Nanobody mutations at a helical surface of ribosomal protein uL10

A glutamate beside a patch of leucines was the most distinctive residue of the site examined on large ribosomal subunit protein uL10. The sequence came from candidate-phyla bacteria and may represent one domain of the protein. The binder was a 113-residue nanobody. All structures and effects on binding described here were computed, and none was measured.

Target sequence: MPKTKAQKAQQIEELAGKLSSSKAAVVAEFSALTMADLDNIRKKARDGQVSFRVVKNTLLTKAAQQAGVKDFDVSKIARQLLMATGDDEIAVSKLVYQFAQGSADRVKVYSGIIDRQVVPIDMIIQLAQLPSREELLAKVVGSLSAPISGFVRALGWPLQGFYNIVKALRESRA

Starting nanobody: QVQLVESGGGLVQPGRSLRLSCAASGYKSPFILMAWYRQAPGKQRELVASILFSGSTDYADSVKGRFTISRDNGKNTVYLQMNSLKPEDTAVYYCNVGYKGYWGQGTQVTVSS

Modelled complex:
Amino acid sequence: MPKTKAQKAQQIEELAGKLSSSKAAVVAEFSALTMADLDNIRKKARDGQVSFRVVKNTLLTKAAQQAGVKDFDVSKIARQLLMATGDDEIAVSKLVYQFAQGSADRVKVYSGIIDRQVVPIDMIIQLAQLPSREELLAKVVGSLSAPISGFVRALGWPLQGFYNIVKALRESRA
Amino acid sequence: QVQLVESGGGLVQPGRSLRLSCAASGYKSPFILMAWYRQAPGKQRELVASILFSGSTDYADSVKGRFTISRDNGKNTVYLQMNSLKPEDTAVYYCNVGYKGYWGQGTQVTVSS
């Protein structure tokens, strides 16, 4: 059943509120997901203090405009969208990225929004690959006697994917 | 090539303050994670504070309320303001960017009367 004008306005307000109050949001496209798939990620989101919802592209576009998120327009994306939001950008990024990685291309990370600014997908991937905040604080990092390891070529300004390029080169040559 | 230039260490009396800084050069994009670690004599290196590109921070319990990490993304520089220093804070402090990626040479902080 299509939503009424009042119901759409309320959803836009709710989405804009989440975007304004959350440190991070990650948006992904999806297709061919079952209710079991969605229930599974909803459970993981709750366990990780992450808000998760399926969103309509036109309503999210309007909500982002209302929240002051510039350069964010998903109204022309044909696939369905999901959005995860929360105050821990590592946790939000991990939730969506890991879901996408296990989805056989049914889920694809589309965009990230941090502090109401659109960020490159590579930043979301890098955040997802970091240890959790608890792990960072608990771990003792190895020896500091080693020099700065590896040569990293300057790749020009601005390269957000520098880490991923080094990783990809190592994997391609292994 | 990425270079990390640390500064601000020294010898201070207990209760005083120091501000460490670490500037990363040779890489134009901001690092996602920047952090300060420390290693006291005879101990393993430990995380002191970390900060994400977004400004989100985390601190070791031993320094909460006394130390403040901050960063300037335009300068690719991370700072550690260390207030109310204790003899237990004596260590070599290391700048880290890119999580297990690049490390500075370390700067000595000594807190003693």

Residues were numbered sequentially along each chain, without an antibody numbering scheme. In the starting model, binder Ser54 and Ser56 in CDR2 hydrogen-bonded to that glutamate, target Glu89, while binder Asp58 formed a salt bridge with target Arg133. Binder Ile32, Leu33, Leu47, Leu52 and Phe53 covered a hydrophobic surface that included target Met123, Leu127, Leu130, Leu136 and Leu137. Each design was made from the running best, initially this sequence, and compared with it.

Once S29Y was in the sequence, predicted affinity was lower. Binder Ser29 in CDR1 had only grazed target Trp157 and Leu159. With tyrosine, the complex could not be modelled reliably, so any difficulty in accommodating the ring remained an inference.

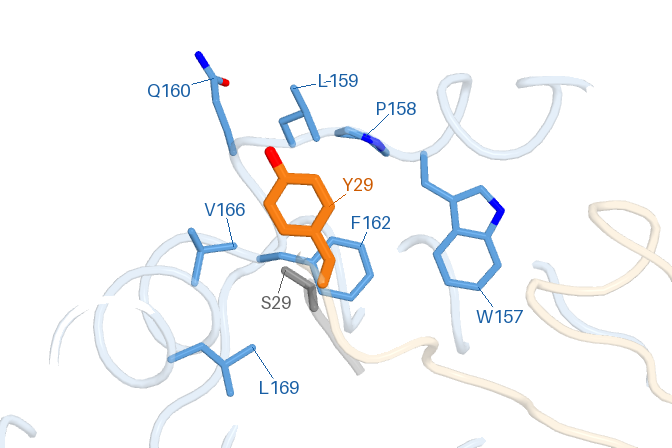
S29Y near target Trp157 and Leu159, with the old side chain gray, the new one orange and target residues blue. Dashes in these pictures mark polar contacts in a single prediction; only those that persist from model to model count as bonds in the text.

Against the running best, L52I likely lost on binding. Binder Leu52 in CDR2 had rested against target Glu89, Ile90 and Leu127, and the variant had no dependable placement. Isoleucine is similarly hydrophobic but branches nearer the backbone, suggesting that shape mattered here.

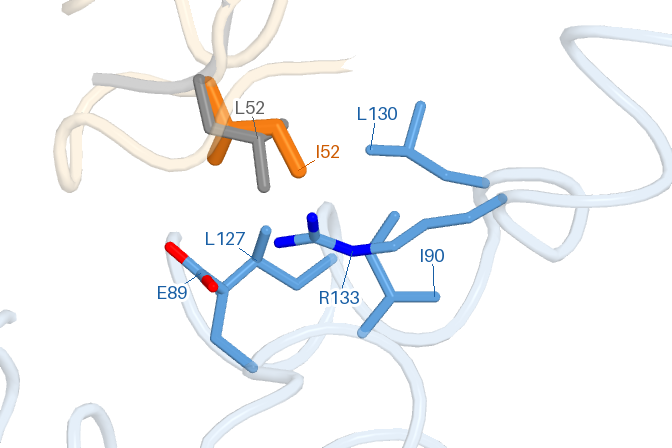
L52I laid onto the earlier pose, near target Glu89, Ile90 and Leu127.

In a word, the prediction for P30R/D58Q was better. Binder Gln58 gave up the salt bridge with target Arg133 but hydrogen-bonded to its backbone, retaining contact with Arg133 and Leu137. In CDR1, Pro30 had brushed target Trp157, whereas Arg30 had no stable partner in the shifted pose. The longer, neutral glutamine plausibly suited its site, although the two effects were not separated. Both mutations were carried forward.

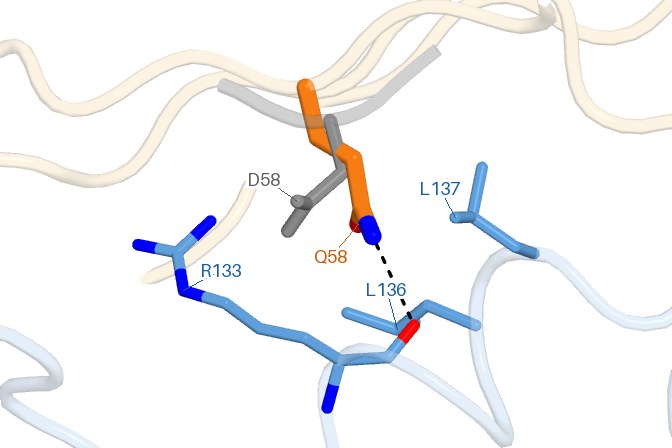
D58Q beside target Arg133, Leu136 and Leu137.

With S54G in place, predicted affinity fell sharply. Glycine removed the CDR2 hydroxyl that had bonded to target Glu89, leaving a backbone hydrogen bond to target Lys23. The binder moved, its Arg45 gaining a backbone bond to target Val141 and its Leu33 losing target Leu136. The hydroxyl probably helped anchor the loop.

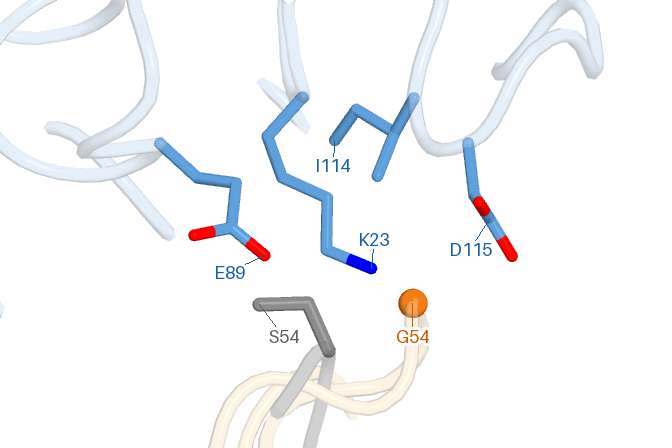
S54G near target Lys23 and Glu89.

Q58N likely lost to the running best by a wide margin. Asparagine, one methylene shorter, kept contact with target Leu137 but lost both the backbone hydrogen bond and the packing at target Arg133. In the altered pose, binder Phe53 reached target Leu127 and binder Ser56 bonded to target Lys23, evidently without compensating. Reach appeared important at position 58.

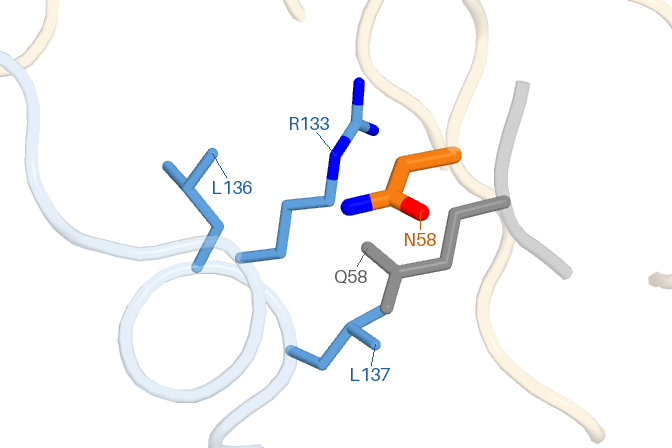
Q58N beside target Arg133, Leu136 and Leu137.

For Y27L/L52P, the computed verdict was much worse. Binder Tyr27 in CDR1 had no persistent contact in the running best, while Leu52 lay against target Ile90 and Leu127. No trustworthy complex emerged. Proline could have shortened that hydrophobic contact and distorted CDR2, but neither mutation was tested alone.

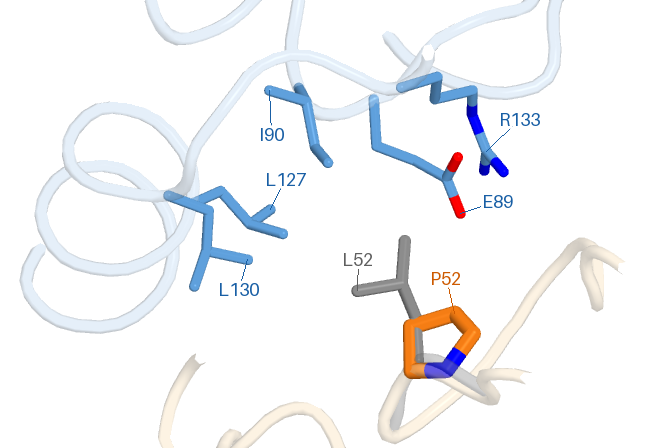
L52P laid onto the earlier pose, near target Ile90 and Leu127.

Once T57S/Q58N was introduced, predicted affinity was far lower. Binder Thr57 had lightly touched target Arg133, and serine did not. In the shifted pose, Asn58 contacted target Arg133 and Leu137 and hydrogen-bonded to the arginine, but lacked glutamine's bond to its backbone. Since Q58N alone had also fared badly, the shorter amide was a sufficient explanation.

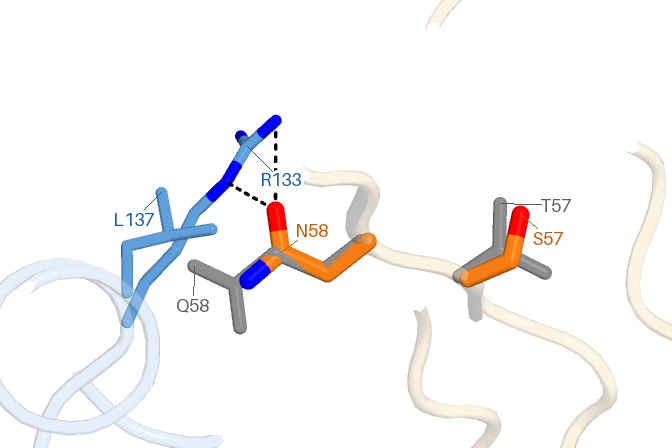
T57S/Q58N near target Arg133 and Leu137, with the old binder laid onto the new pose.

Compared with the running best, I32L/F53L likely lost heavily on binding. Binder residue 32 kept target Gln126 and Leu127 but exchanged Met123 for Leu130, and residue 53 left Met123 for target Phe162. As the pose changed, binder Leu33 lost target Leu130 and binder Ser56 bonded to target Lys23. Uncovering the methionine may have been costly, though the blame could not be divided.

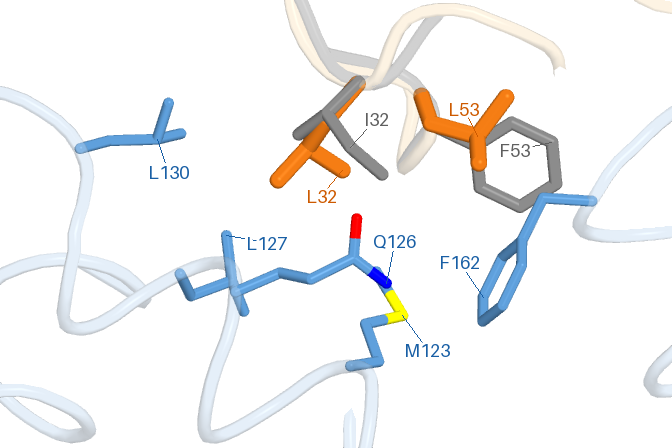
I32L/F53L near target Met123, Leu127, Leu130 and Phe162, with the old binder laid onto the new pose.

The one-word prediction for G101S was worse. Neither glycine nor serine at this CDR3 position held a steady contact with the target. The pose shifted and binder Phe53 gained target Leu127, so the contacts did not explain the decline.

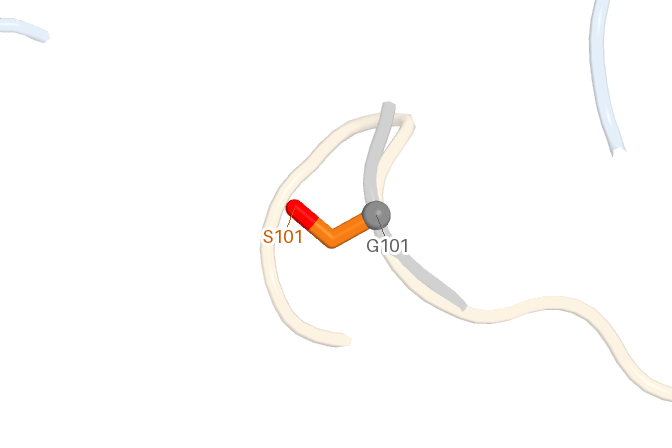
G101S, with the old binder laid onto the new pose and no target residue close enough to draw.

With S56Q in the sequence, affinity was expected to be much lower. Binder Ser56 had hydrogen-bonded to target Glu89, and the glutamine variant could not be positioned with confidence. Glutamine can also donate hydrogen bonds, but it may have been too long for this spacing.

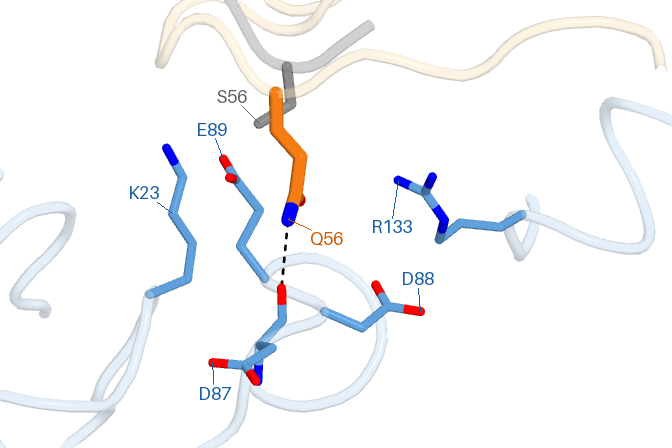
S56Q near target Lys23, Glu89 and Arg133.

Against the running best, S56Y likely lost a great deal of binding. The binding geometry was again uncertain. Tyrosine retained a hydroxyl but carried it on a large ring, presumably too far out to reproduce serine's bond to target Glu89.

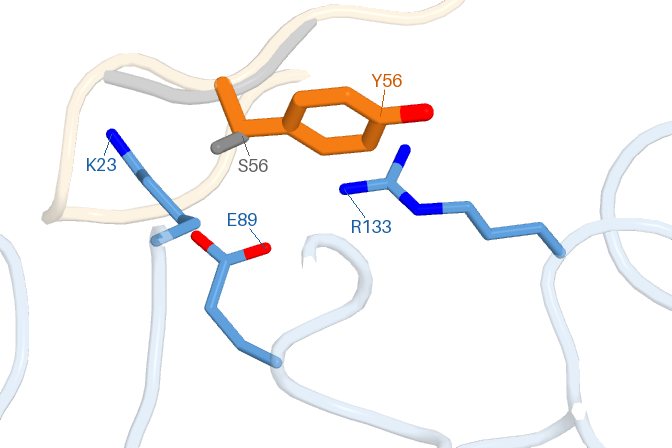
S56Y laid onto the earlier pose, near target Lys23, Glu89 and Arg133.

Summed up in a word, G98N was predicted to be better. Binder Gly98 in CDR3 had made no lasting contact, and asparagine only skimmed target Gln126 and Leu130. The pose adjusted, however, adding a backbone hydrogen bond between binder Arg45 and target Val141 and a hydrogen bond from binder Tyr99 to target Lys139. The benefit may therefore have been indirect. G98N joined the running best.

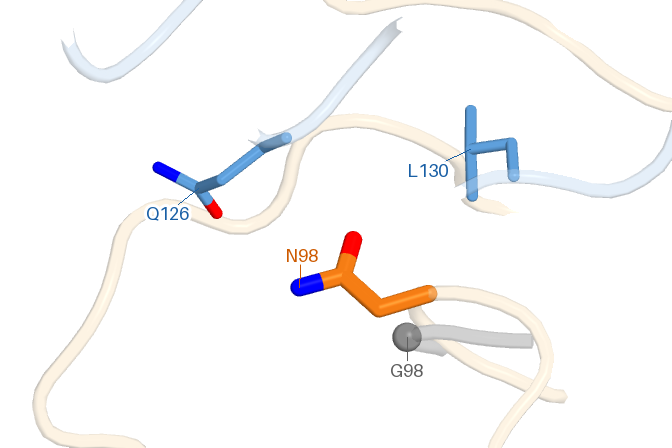
G98N near target Gln126 and Leu130, with the old binder laid onto the new pose.

Once S29R was present, predicted affinity dropped steeply. Binder Ser29 by then made marginal contact with target Gln126, and arginine left the complex without a reliable model. Together with S29Y, this suggested that large side chains were poorly tolerated here.

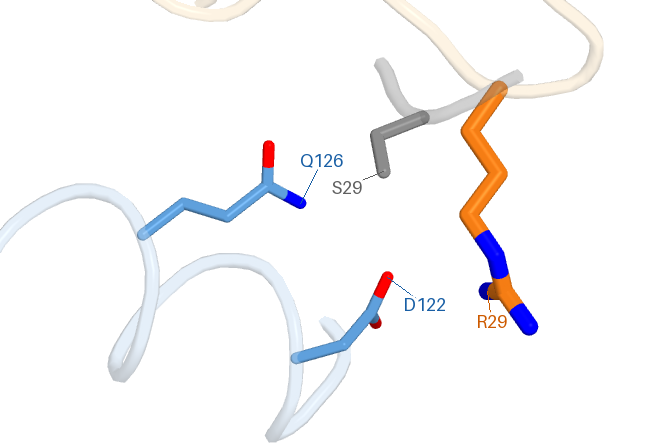
S29R laid onto the earlier pose, near target Asp122 and Gln126.

I32V/S56K likely fell far short of the running best on binding. Binder Val32 kept target Met123, Gln126 and Leu127 and added Leu130. Binder Lys56 replaced serine's hydrogen bond with a salt bridge to target Glu89, bonded to the backbone of target Asp87 and lay against target Arg133. Meanwhile, binder Leu47 lost target Leu136 and binder Leu52 lost target Leu127. The long lysine may have displaced this hydrophobic packing, although valine's share was unknown.

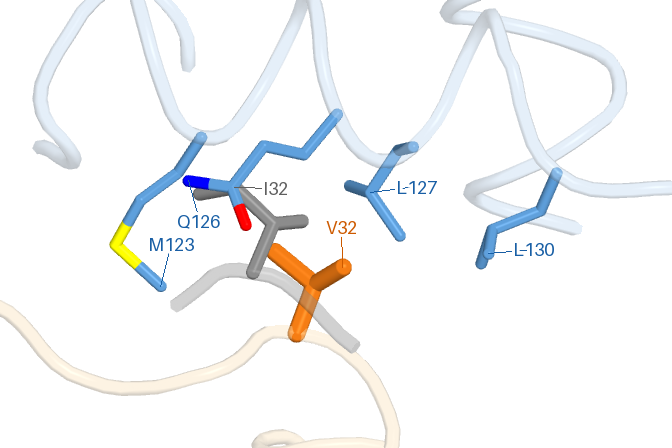
I32V beside target Met123, Gln126, Leu127 and Leu130.

For G101D, the computed verdict was better. Where glycine had lacked a partner, the CDR3 aspartate made faint contact with target Val141 and Gly142. The pose moved, and binder Tyr99 lost its hydrogen bond to target Lys139. These contacts did not explain why aspartate helped where serine had not. G101D was carried forward.

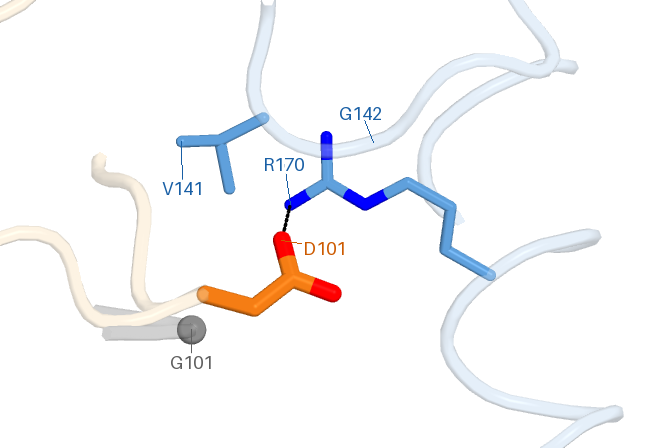
G101D near target Val141, Gly142 and Arg170, with the old binder laid onto the new pose.

With S54R/Y99F in the sequence, predicted affinity was much lower. Binder Arg54 abandoned serine's bonds to target Lys23 and Glu89, instead touching target Ile114 and hydrogen-bonding to target Gln117. Binder Phe99 kept tyrosine's contacts with target Pro131, Leu136 and Val141 and added Lys139. In the new pose, binder Ser56 bonded to target Arg133 and binder Phe53 lost target Ile114. Loss of the Glu89 bond echoed S54G and was a plausible cause, but Y99F was not isolated.

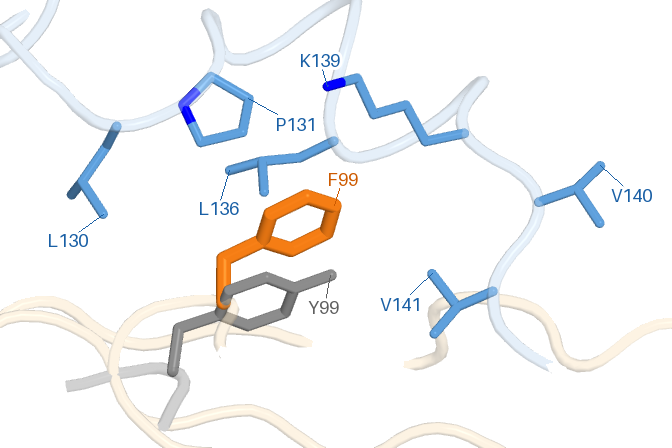
Y99F among target Pro131, Leu136, Lys139 and Val141.

Against the running best, R30K likely tied on binding. Binder Arg30 had by now settled against target Pro120 and Met123, and lysine kept only Met123 in a shifted pose. Either long, basic side chain appeared adequate, and arginine was retained.

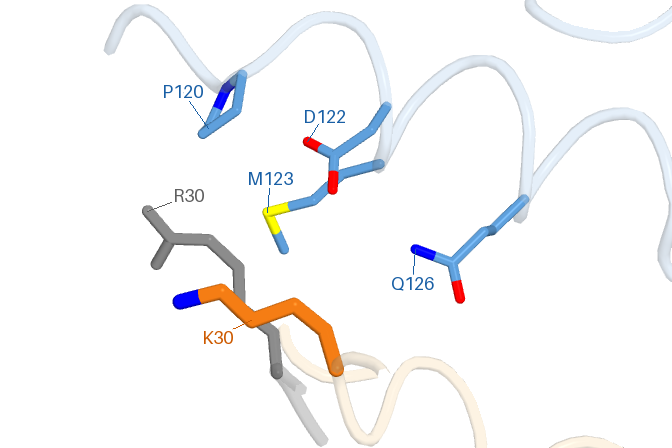
R30K near target Pro120 and Met123.

The prediction for L33Q was much worse. Binder Leu33 in CDR1 had sat against target Leu130 and Leu136, and the variant yielded no credible placement. A polar amide would probably pay a desolvation cost between two leucine side chains that offer it no hydrogen-bond partner.

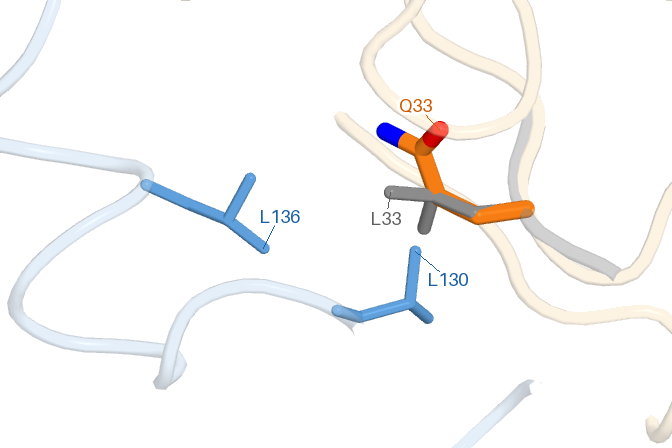
L33Q laid onto the earlier pose, near target Leu130 and Leu136.

The best design overall carried P30R/D58Q/G98N/G101D. It was predicted to bind far better than the starting nanobody, and its interface was modelled with confidence.

Final nanobody: QVQLVESGGGLVQPGRSLRLSCAASGYKSRFILMAWYRQAPGKQRELVASILFSGSTQYADSVKGRFTISRDNGKNTVYLQMNSLKPEDTAVYYCNVNYKDYWGQGTQVTVSS

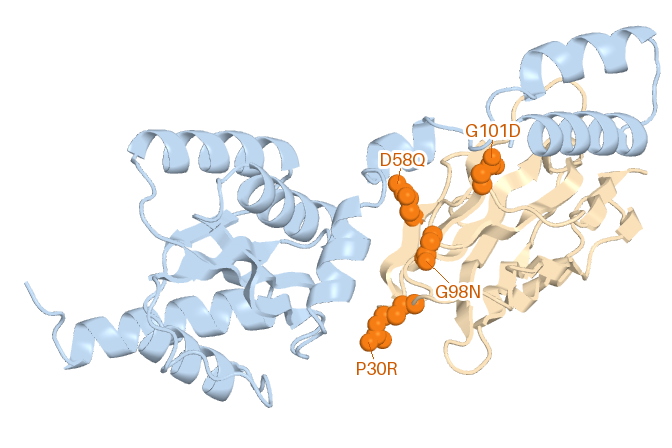
The final complex, with the target pale blue, the binder pale orange and side chains that differ from the start as orange spheres.

Overall, the predictions favored a closely fitted hydrophobic surface bordered by polar side chains of the appropriate length. Binder Ile32 and Phe53 covered target Met123 and Leu127, with Leu52 also meeting Leu127. Binder Leu33 and Leu47 covered the target's Leu130, Leu136 and Leu137 patch, and binder Tyr99 and Trp103 met target Val141. At the polar edge, target Glu89 was best served by small hydroxyl donors at binder positions 54 and 56, and the backbone of target Arg133 by glutamine at 58. Arginine or lysine suited position 30, while asparagine at 98 and aspartate at 101 were favored for less evident reasons.

The predictions argued against large residues at binder positions 29 and 56, a polar residue at 33, altered branching at 52, loss of the hydroxyl at 54, a shorter amide at 58 and serine at 101. They also cautioned against pursuing salt bridges for their own sake, since one design improved while losing one and another declined while gaining one.